# Mutating a nanobody against an EthD domain-containing protein

Target, an EthD domain-containing protein: MSYAKRIGYLIKRDDLTLEQFHEHWLGTHAELCKKLPGLRRYTTNLIDRDSFPEAGWDGFSELWFDSVEDHDAAFASKEGQELLADTPNFAKSLYGVIVTETRHIWP

Starting nanobody, numbered sequentially rather than by antibody convention: QVQLQESGGGLVEAGGSLRLSCLGSGLISSFVAVGWFRQAPGKEREFVASITFRGGTENYADSVKGRFTISRDNAKNTVYLQMSSLKPEDTAVYYCAGFDRSNQRVWGQGTQVTVSS

Here is the predicted structure of the unmutated complex.
């Protein structure tokens, strides 16, 4: 059974503090993301900028769907479009990719 | 980049019907989905309907369910929005947009729909 995994890389808006970026992402944006139809698992991953000051991103999300078709339908839905419309409220860049996940040790 | 052009807008009486078209300058099926949005004066742009090219999954805003139907014709490189039982509150500029998996959207320029009471 294949599944689809999406990673969304985010860069914070220049005019926000890191705390404001985290607050919006973990609050308003995450609540919108949880509404995506067909979403099975969802994590947000905040980069520890104190330890990694030269990282090229401020964080990334991981989203799991049962198929690429379910992923596509989720982002085409009303919920998906509302989620995407929220992104400029806290991020200057979002870059999404679908990846092939290989679990070398699990769990 | 595929460009999108809407057509089919106009003035129509309440209860009437219109069909909007969204034509691509290149293969519109290169998007994963196409959607329709609308914006009334002084309001935010809102989702109306969408269809995926693979699987053909249709989505509708609650306010238009049962009245509007989205469809596609790949041979004509066109996505349609059939609007029926139109109400004055449907008055807006209607936009089509194509979506890819990288969260990039391509917007058309819009077509005016005006529903008179």

All structures and effects of mutations described here are inferred from computational predictions, not measured.

## 1. V32I/N103L

Q: Binder V32 in CDR1 rests against target D72, while N103 in CDR3 hydrogen-bonds to target R6 and touches L84 and L94. Does the V32I/N103L mutant show enhanced predicted affinity over the starting design?

A: Yes, enhanced, and it becomes the current lead. I32 stays on target D72, and L103 trades the hydrogen bond for packing against target R6, F75 and L84. Binder R54 takes over the D72 salt bridge from binder R101. Added nonpolar contact may help, though either mutation could be responsible.

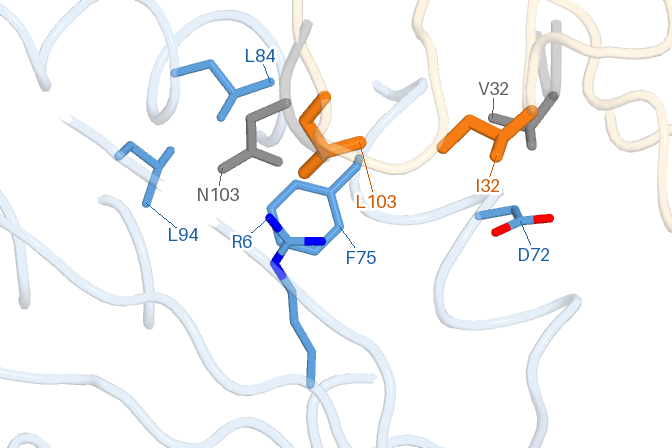
N103L and V32I near target R6, D72, F75, L84 and L94, with old side chains gray, new ones orange and target residues blue. The close-ups each come from a single predicted structure, whose polar contacts are dashed; the text goes by what most predictions agree on, which may be fewer bonds.

## 2. S50G/F99H

Q: Binder S50 in CDR2 hydrogen-bonds to the backbone of target A76, and F99 in CDR3 lies against target Q81. Is S50G/F99H predicted to bind more strongly or weakly than the current lead?

A: More weakly, so the lead stays. G50 loses the hydrogen bond, H99 bonds to the backbone of target F75 and contacts L84, and the nanobody shifts. Losing the serine hydroxyl or making position 99 more polar could disturb its seat on the target helix.

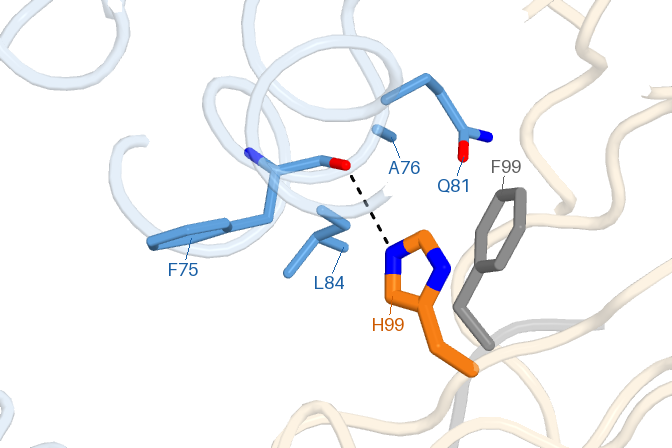
F99H beside target F75, A76, Q81 and L84.

## 3. I32F/R105H

Q: Binder I32 touches target D72, and R105 in CDR3 hydrogen-bonds to target Q81. Would ordering I32F/R105H be expected to give me a better binder than I have now?

A: Yes, a better one by prediction, and both mutations carry forward. F32 keeps the D72 contact, while H105 only grazes target Q81 and L84. Binder N59 gains a hydrogen bond to the backbone of target A76, and binder R54 a salt bridge with target E69. The benefit may come from this resettling of CDR2, which cannot be assigned to either mutation alone.

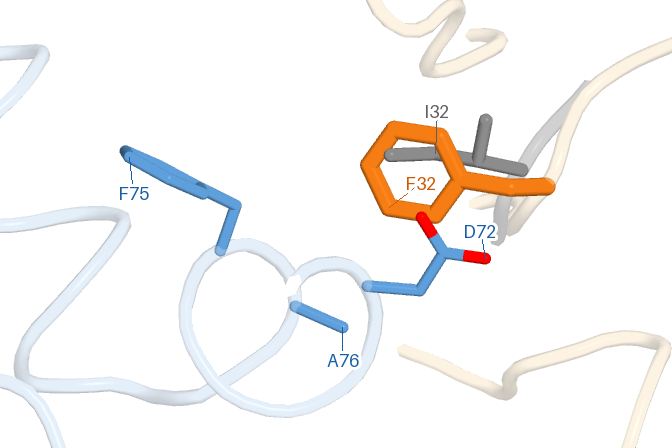
I32F beside target D72, F75 and A76.

## 4. G55A/L103S

Q: Binder G55 in CDR2 has no consistent target contact, while L103 sits against target R6, F75 and L84. Would the modelled nanobody bind better or worse after G55A/L103S?

A: Better, and this mutant becomes the current lead. A55 also makes no lasting contact. S103 hydrogen-bonds to target R6 and touches L94, much as the original asparagine did. A small polar group may suit these strand residues, or alanine may stiffen CDR2.

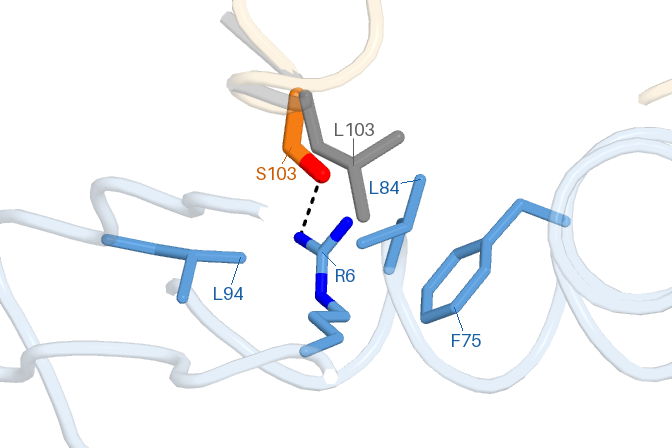
L103S beside target R6, F75, L84 and L94.

## 5. F32M/S102F

Q: Binder F32 rests on target D72, while S102 in CDR3 touches target Y95 and pairs backbone to backbone with G96. Does F32M/S102F do anything to predicted binding at all?

A: Yes, it weakens it greatly, and the mutant is dropped. M32 reaches target D72, F75 and A76. F102 keeps the Y95 contact but loses the backbone bond, and binder D62 loses its salt bridge with target K78. A bulky ring at 102 may pry CDR3 off the target strand, although methionine could also contribute.

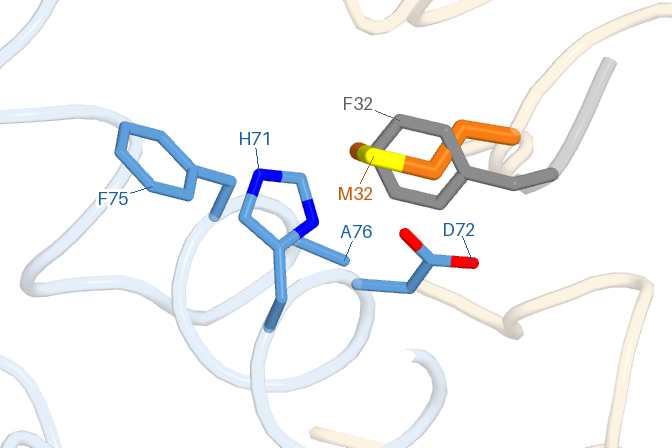
F32M beside target H71, D72, F75 and A76.

## 6. F32I/Q104R

Q: Binder F32 contacts target D72, while Q104 in CDR3 hydrogen-bonds to the backbone of target L94 and touches Y95. Is F32I/Q104R predicted to favor or disfavor binding?

A: It disfavors binding, so the lead is unchanged. I32 still meets D72, but R104 finds no stable partner. Losing glutamine's hold on the strand is a plausible cause, as is giving up the ring at 32.

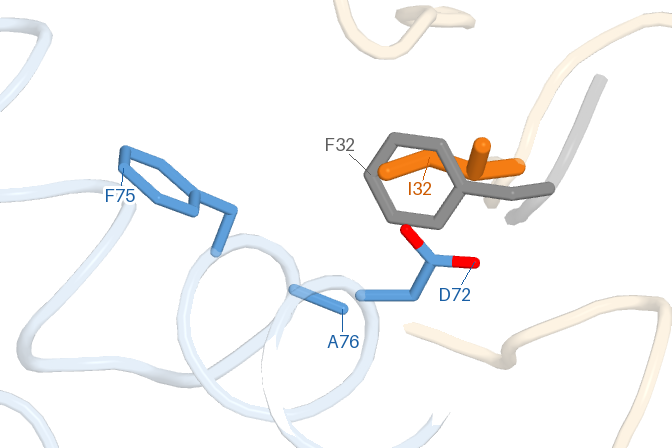
F32I beside target D72, F75 and A76.

## 7. R54K/S102N

Q: Binder R54 in CDR2 only brushes target E69 in the current lead, and S102 engages target Y95 and G96. Does R54K/S102N show enhanced computed affinity?

A: No, comparable, and the lead stays. K54 forms a salt bridge with target E69, while N102 preserves both the Y95 contact and the G96 backbone bond. Asparagine seems compatible with that pairing. The salt bridge brings no evident gain, perhaps because water competes for surface charges.

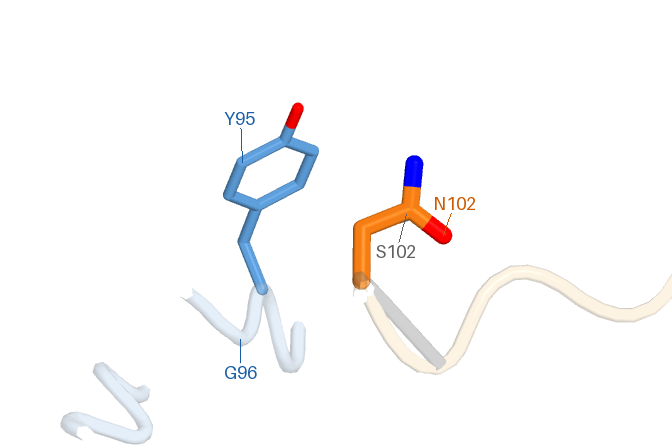
S102N beside target Y95 and G96.

## 8. F32W/R54W

Q: Binder F32 lies on target D72, and R54 skims target E69. Is F32W/R54W a stronger or weaker predicted binder than the current lead?

A: Much weaker, and it is set aside. The nanobody cannot be placed reliably, so contacts offer no explanation. Two tryptophans may simply be too bulky beside this helix.

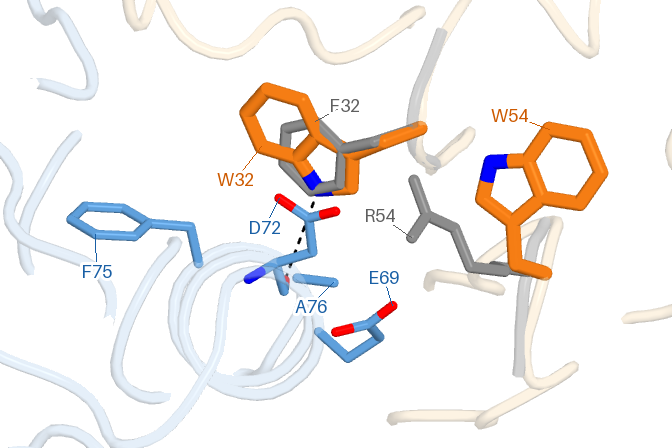
F32W and R54W with target E69, D72, F75 and A76.

## 9. F32I/R101A

Q: Binder F32 touches target D72. R101 in CDR3 forms a salt bridge with that aspartate, lies against target V68, H71 and I98, and bonds through its backbone to target R6. Should I expect a better binder from ordering F32I/R101A?

A: No, a worse one is predicted, so the lead holds. I32 retains the D72 contact, but A101 keeps only the backbone bond. Arginine's reach and charge probably help span helix and strand, yet F32I also appears in the weaker mutant 6 and could explain the decline.

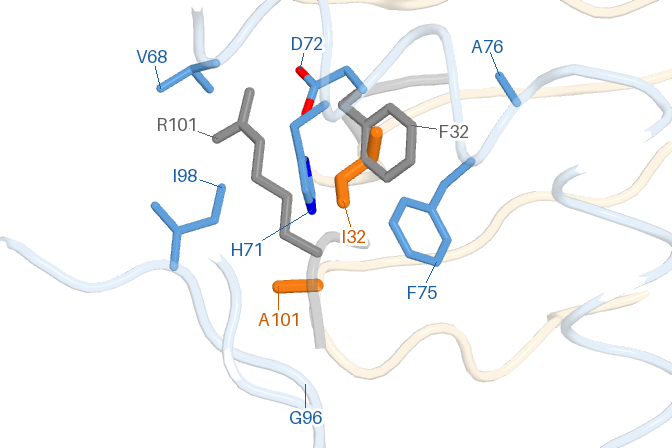
R101A and F32I amid target residues including V68, H71, D72 and I98.

## 10. F32Q/S50R

Q: Binder F32 meets target D72, and S50 bonds to the backbone of target A76. Would predicted binding be better or worse after F32Q/S50R?

A: Far worse, apparently, and neither mutation is kept. No trustworthy arrangement of the complex emerges to explain why. Arginine may not fit where serine approaches the target backbone, and glutamine may replace the ring poorly.

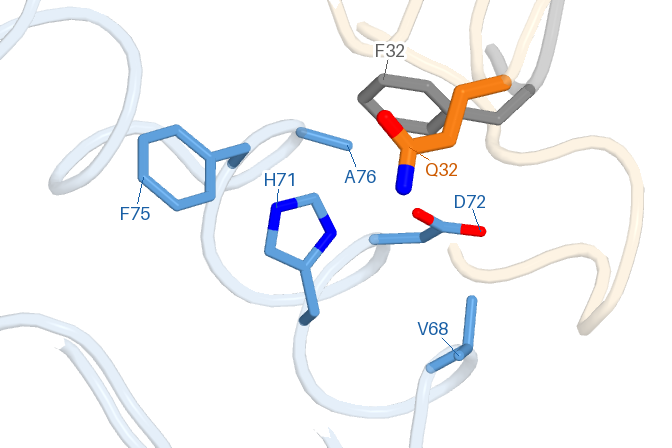
F32Q, laid onto the earlier design's pose, with target V68, H71, D72, F75 and A76.

## 11. S50Q/R101K

Q: Binder S50 bonds to target A76, while R101 engages target R6, V68, H71, D72 and I98. Does S50Q/R101K change computed binding at all?

A: Yes, it weakens it sharply, so the lead remains. The pose is too uncertain to read contacts from. Lysine keeps the charge but lacks arginine's flat hydrogen-bonding group, and glutamine is longer than serine, so either could spoil the fit.

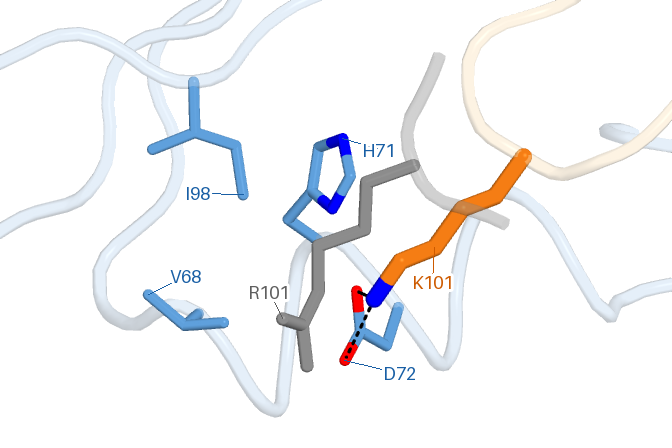
R101K with target V68, H71, D72 and I98.

## 12. F32I/R101S

Q: Binder F32 and R101 both contact target D72, and the arginine also reaches target R6, V68, H71 and I98. Is F32I/R101S expected to favor or disfavor binding?

A: It disfavors binding and is not adopted. I32 stays on D72. S101 keeps the backbone bond to target R6, adds a side-chain bond to it and touches F75, but the salt bridge is gone, and binder S102 loses its pairing with target G96. The new contacts may not repay those losses, though F32I again clouds the comparison.

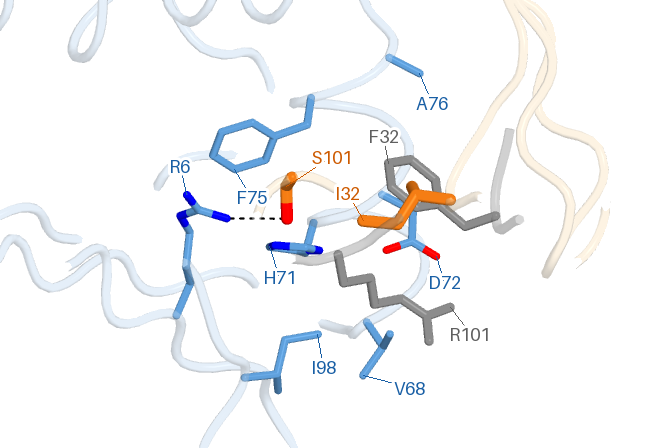
R101S and F32I amid target residues including R6, D72, F75 and I98.

## 13. R54G/F99L

Q: Binder R54 lightly touches target E69, and F99 rests against target A76 and Q81. Does R54G/F99L show enhanced predicted affinity over the current lead?

A: No, comparable, so the lead is retained. G54 hardly meets E69, L99 grazes target F75, A76 and Q81, and binder F32 gains contact with A76. This suggests that neither the charge at 54 nor the ring at 99 is essential.

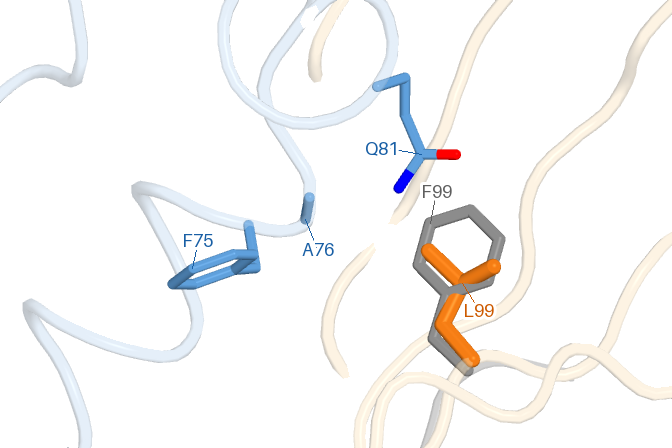
F99L beside target F75, A76 and Q81.

## 14. S50L/T52Y

Q: In the binder's CDR2, S50 bonds to the backbone of target A76, and T52 brushes target D72 and A76. Is S50L/T52Y modelled as a stronger or weaker binder than the current lead?

A: Much weaker, and it is discarded. Y52 lies against target D72 and A73, but L50 cannot make serine's hydrogen bond. Binder N59 loses its A76 bond too, and framework F47 parts from target K78 and Q81. The larger side chains probably push this face of the nanobody away.

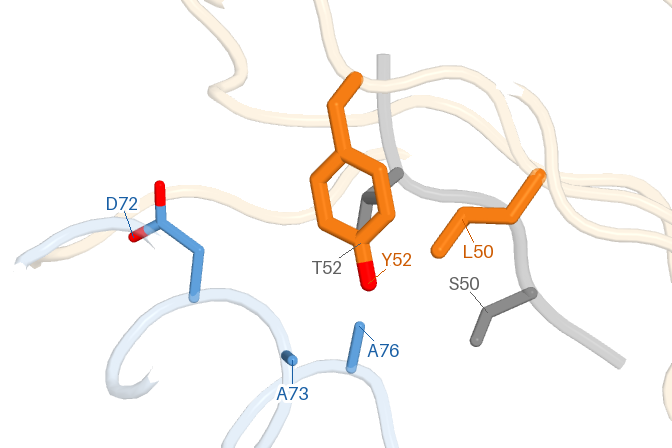
T52Y and S50L beside target D72, A73 and A76.

## 15. F32P/S50P

Q: Binder F32 sits against target D72, and S50 hydrogen-bonds to target A76. Would ordering F32P/S50P give me a better predicted binder?

A: No, a far worse one, and the lead stands. P32 touches D72 and P50 touches A76, but the bonds from binder positions 50 and 59 to the A76 backbone disappear. Proline lacks a hydrogen-bond donor and constrains the chain, so lost bonds and local distortion may both matter.

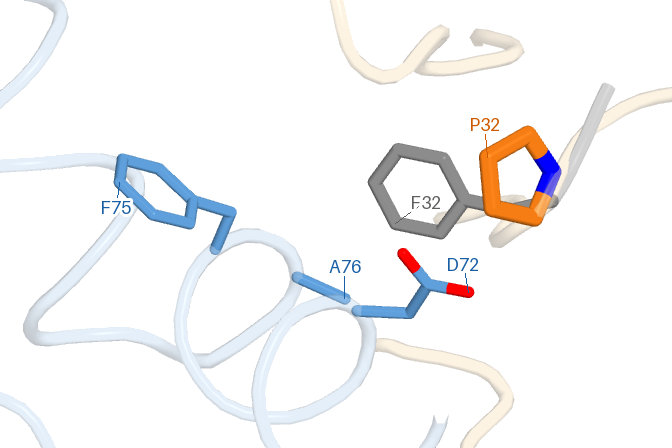
F32P beside target D72, F75 and A76.

## 16. F99L/S103Y

Q: Binder F99 contacts target A76 and Q81, while S103 bonds to target R6 and touches L94. Would the nanobody be expected to bind better or worse after F99L/S103Y?

A: Far worse, so the lead is kept. L99 touches A76, and Y103 still bonds to target R6 while pressing against F75, L84, L94 and G96. However, binder R101 loses target V68, and binder Q104 loses target Y95. Since F99L is tolerated in mutant 13, crowding by tyrosine is the likelier cause.

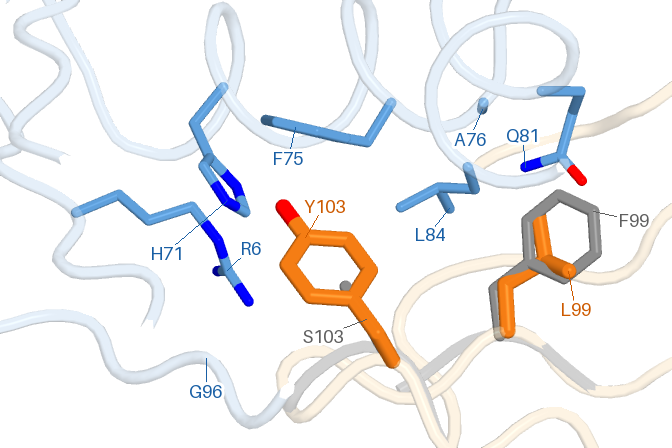
S103Y and F99L amid target residues including R6, F75, A76, L84 and G96.

## The best design and what the target wants

Mutant 4 is the best overall. It carries V32F/G55A/N103S/R105H relative to the start and is predicted to bind far better, with a confidently modelled interface.

Final sequence: QVQLQESGGGLVEAGGSLRLSCLGSGLISSFFAVGWFRQAPGKEREFVASITFRAGTENYADSVKGRFTISRDNAKNTVYLQMSSLKPEDTAVYYCAGFDRSSQHVWGQGTQVTVSS

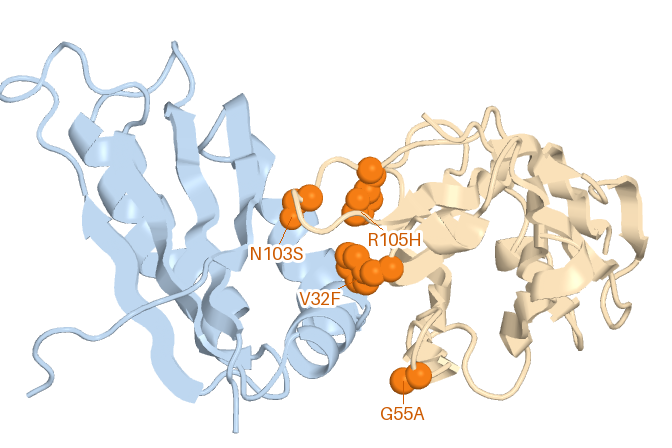
The whole final complex, with the target pale blue, the binder pale orange and side chains that differ from the start as orange spheres.

Along the target's helices, the predictions favor binder F32 against target D72, and a small S50 that joins N59 in bonding to the backbone of target A76. Every mutant replacing S50 fares worse, though each carries a second mutation. Binder F37, F47, F99 and H105 gather around target Q81, while binder D62 pairs with target K78.

Along the strands, they favor a polar CDR3. Binder R101 spans target D72 and I98, a compact residue at 102 pairs with the backbone of target G96, S103 bonds to target R6, and Q104 bonds to the backbone of target L94.

There appears to be room for lysine or glycine at binder position 54 and leucine at 99. The predictions argue against larger side chains at 50, aromatic rings at 102 or 103, and the paired prolines or tryptophans tried here. Extra contact does not seem to pay when it costs hydrogen bonds to the target's backbone.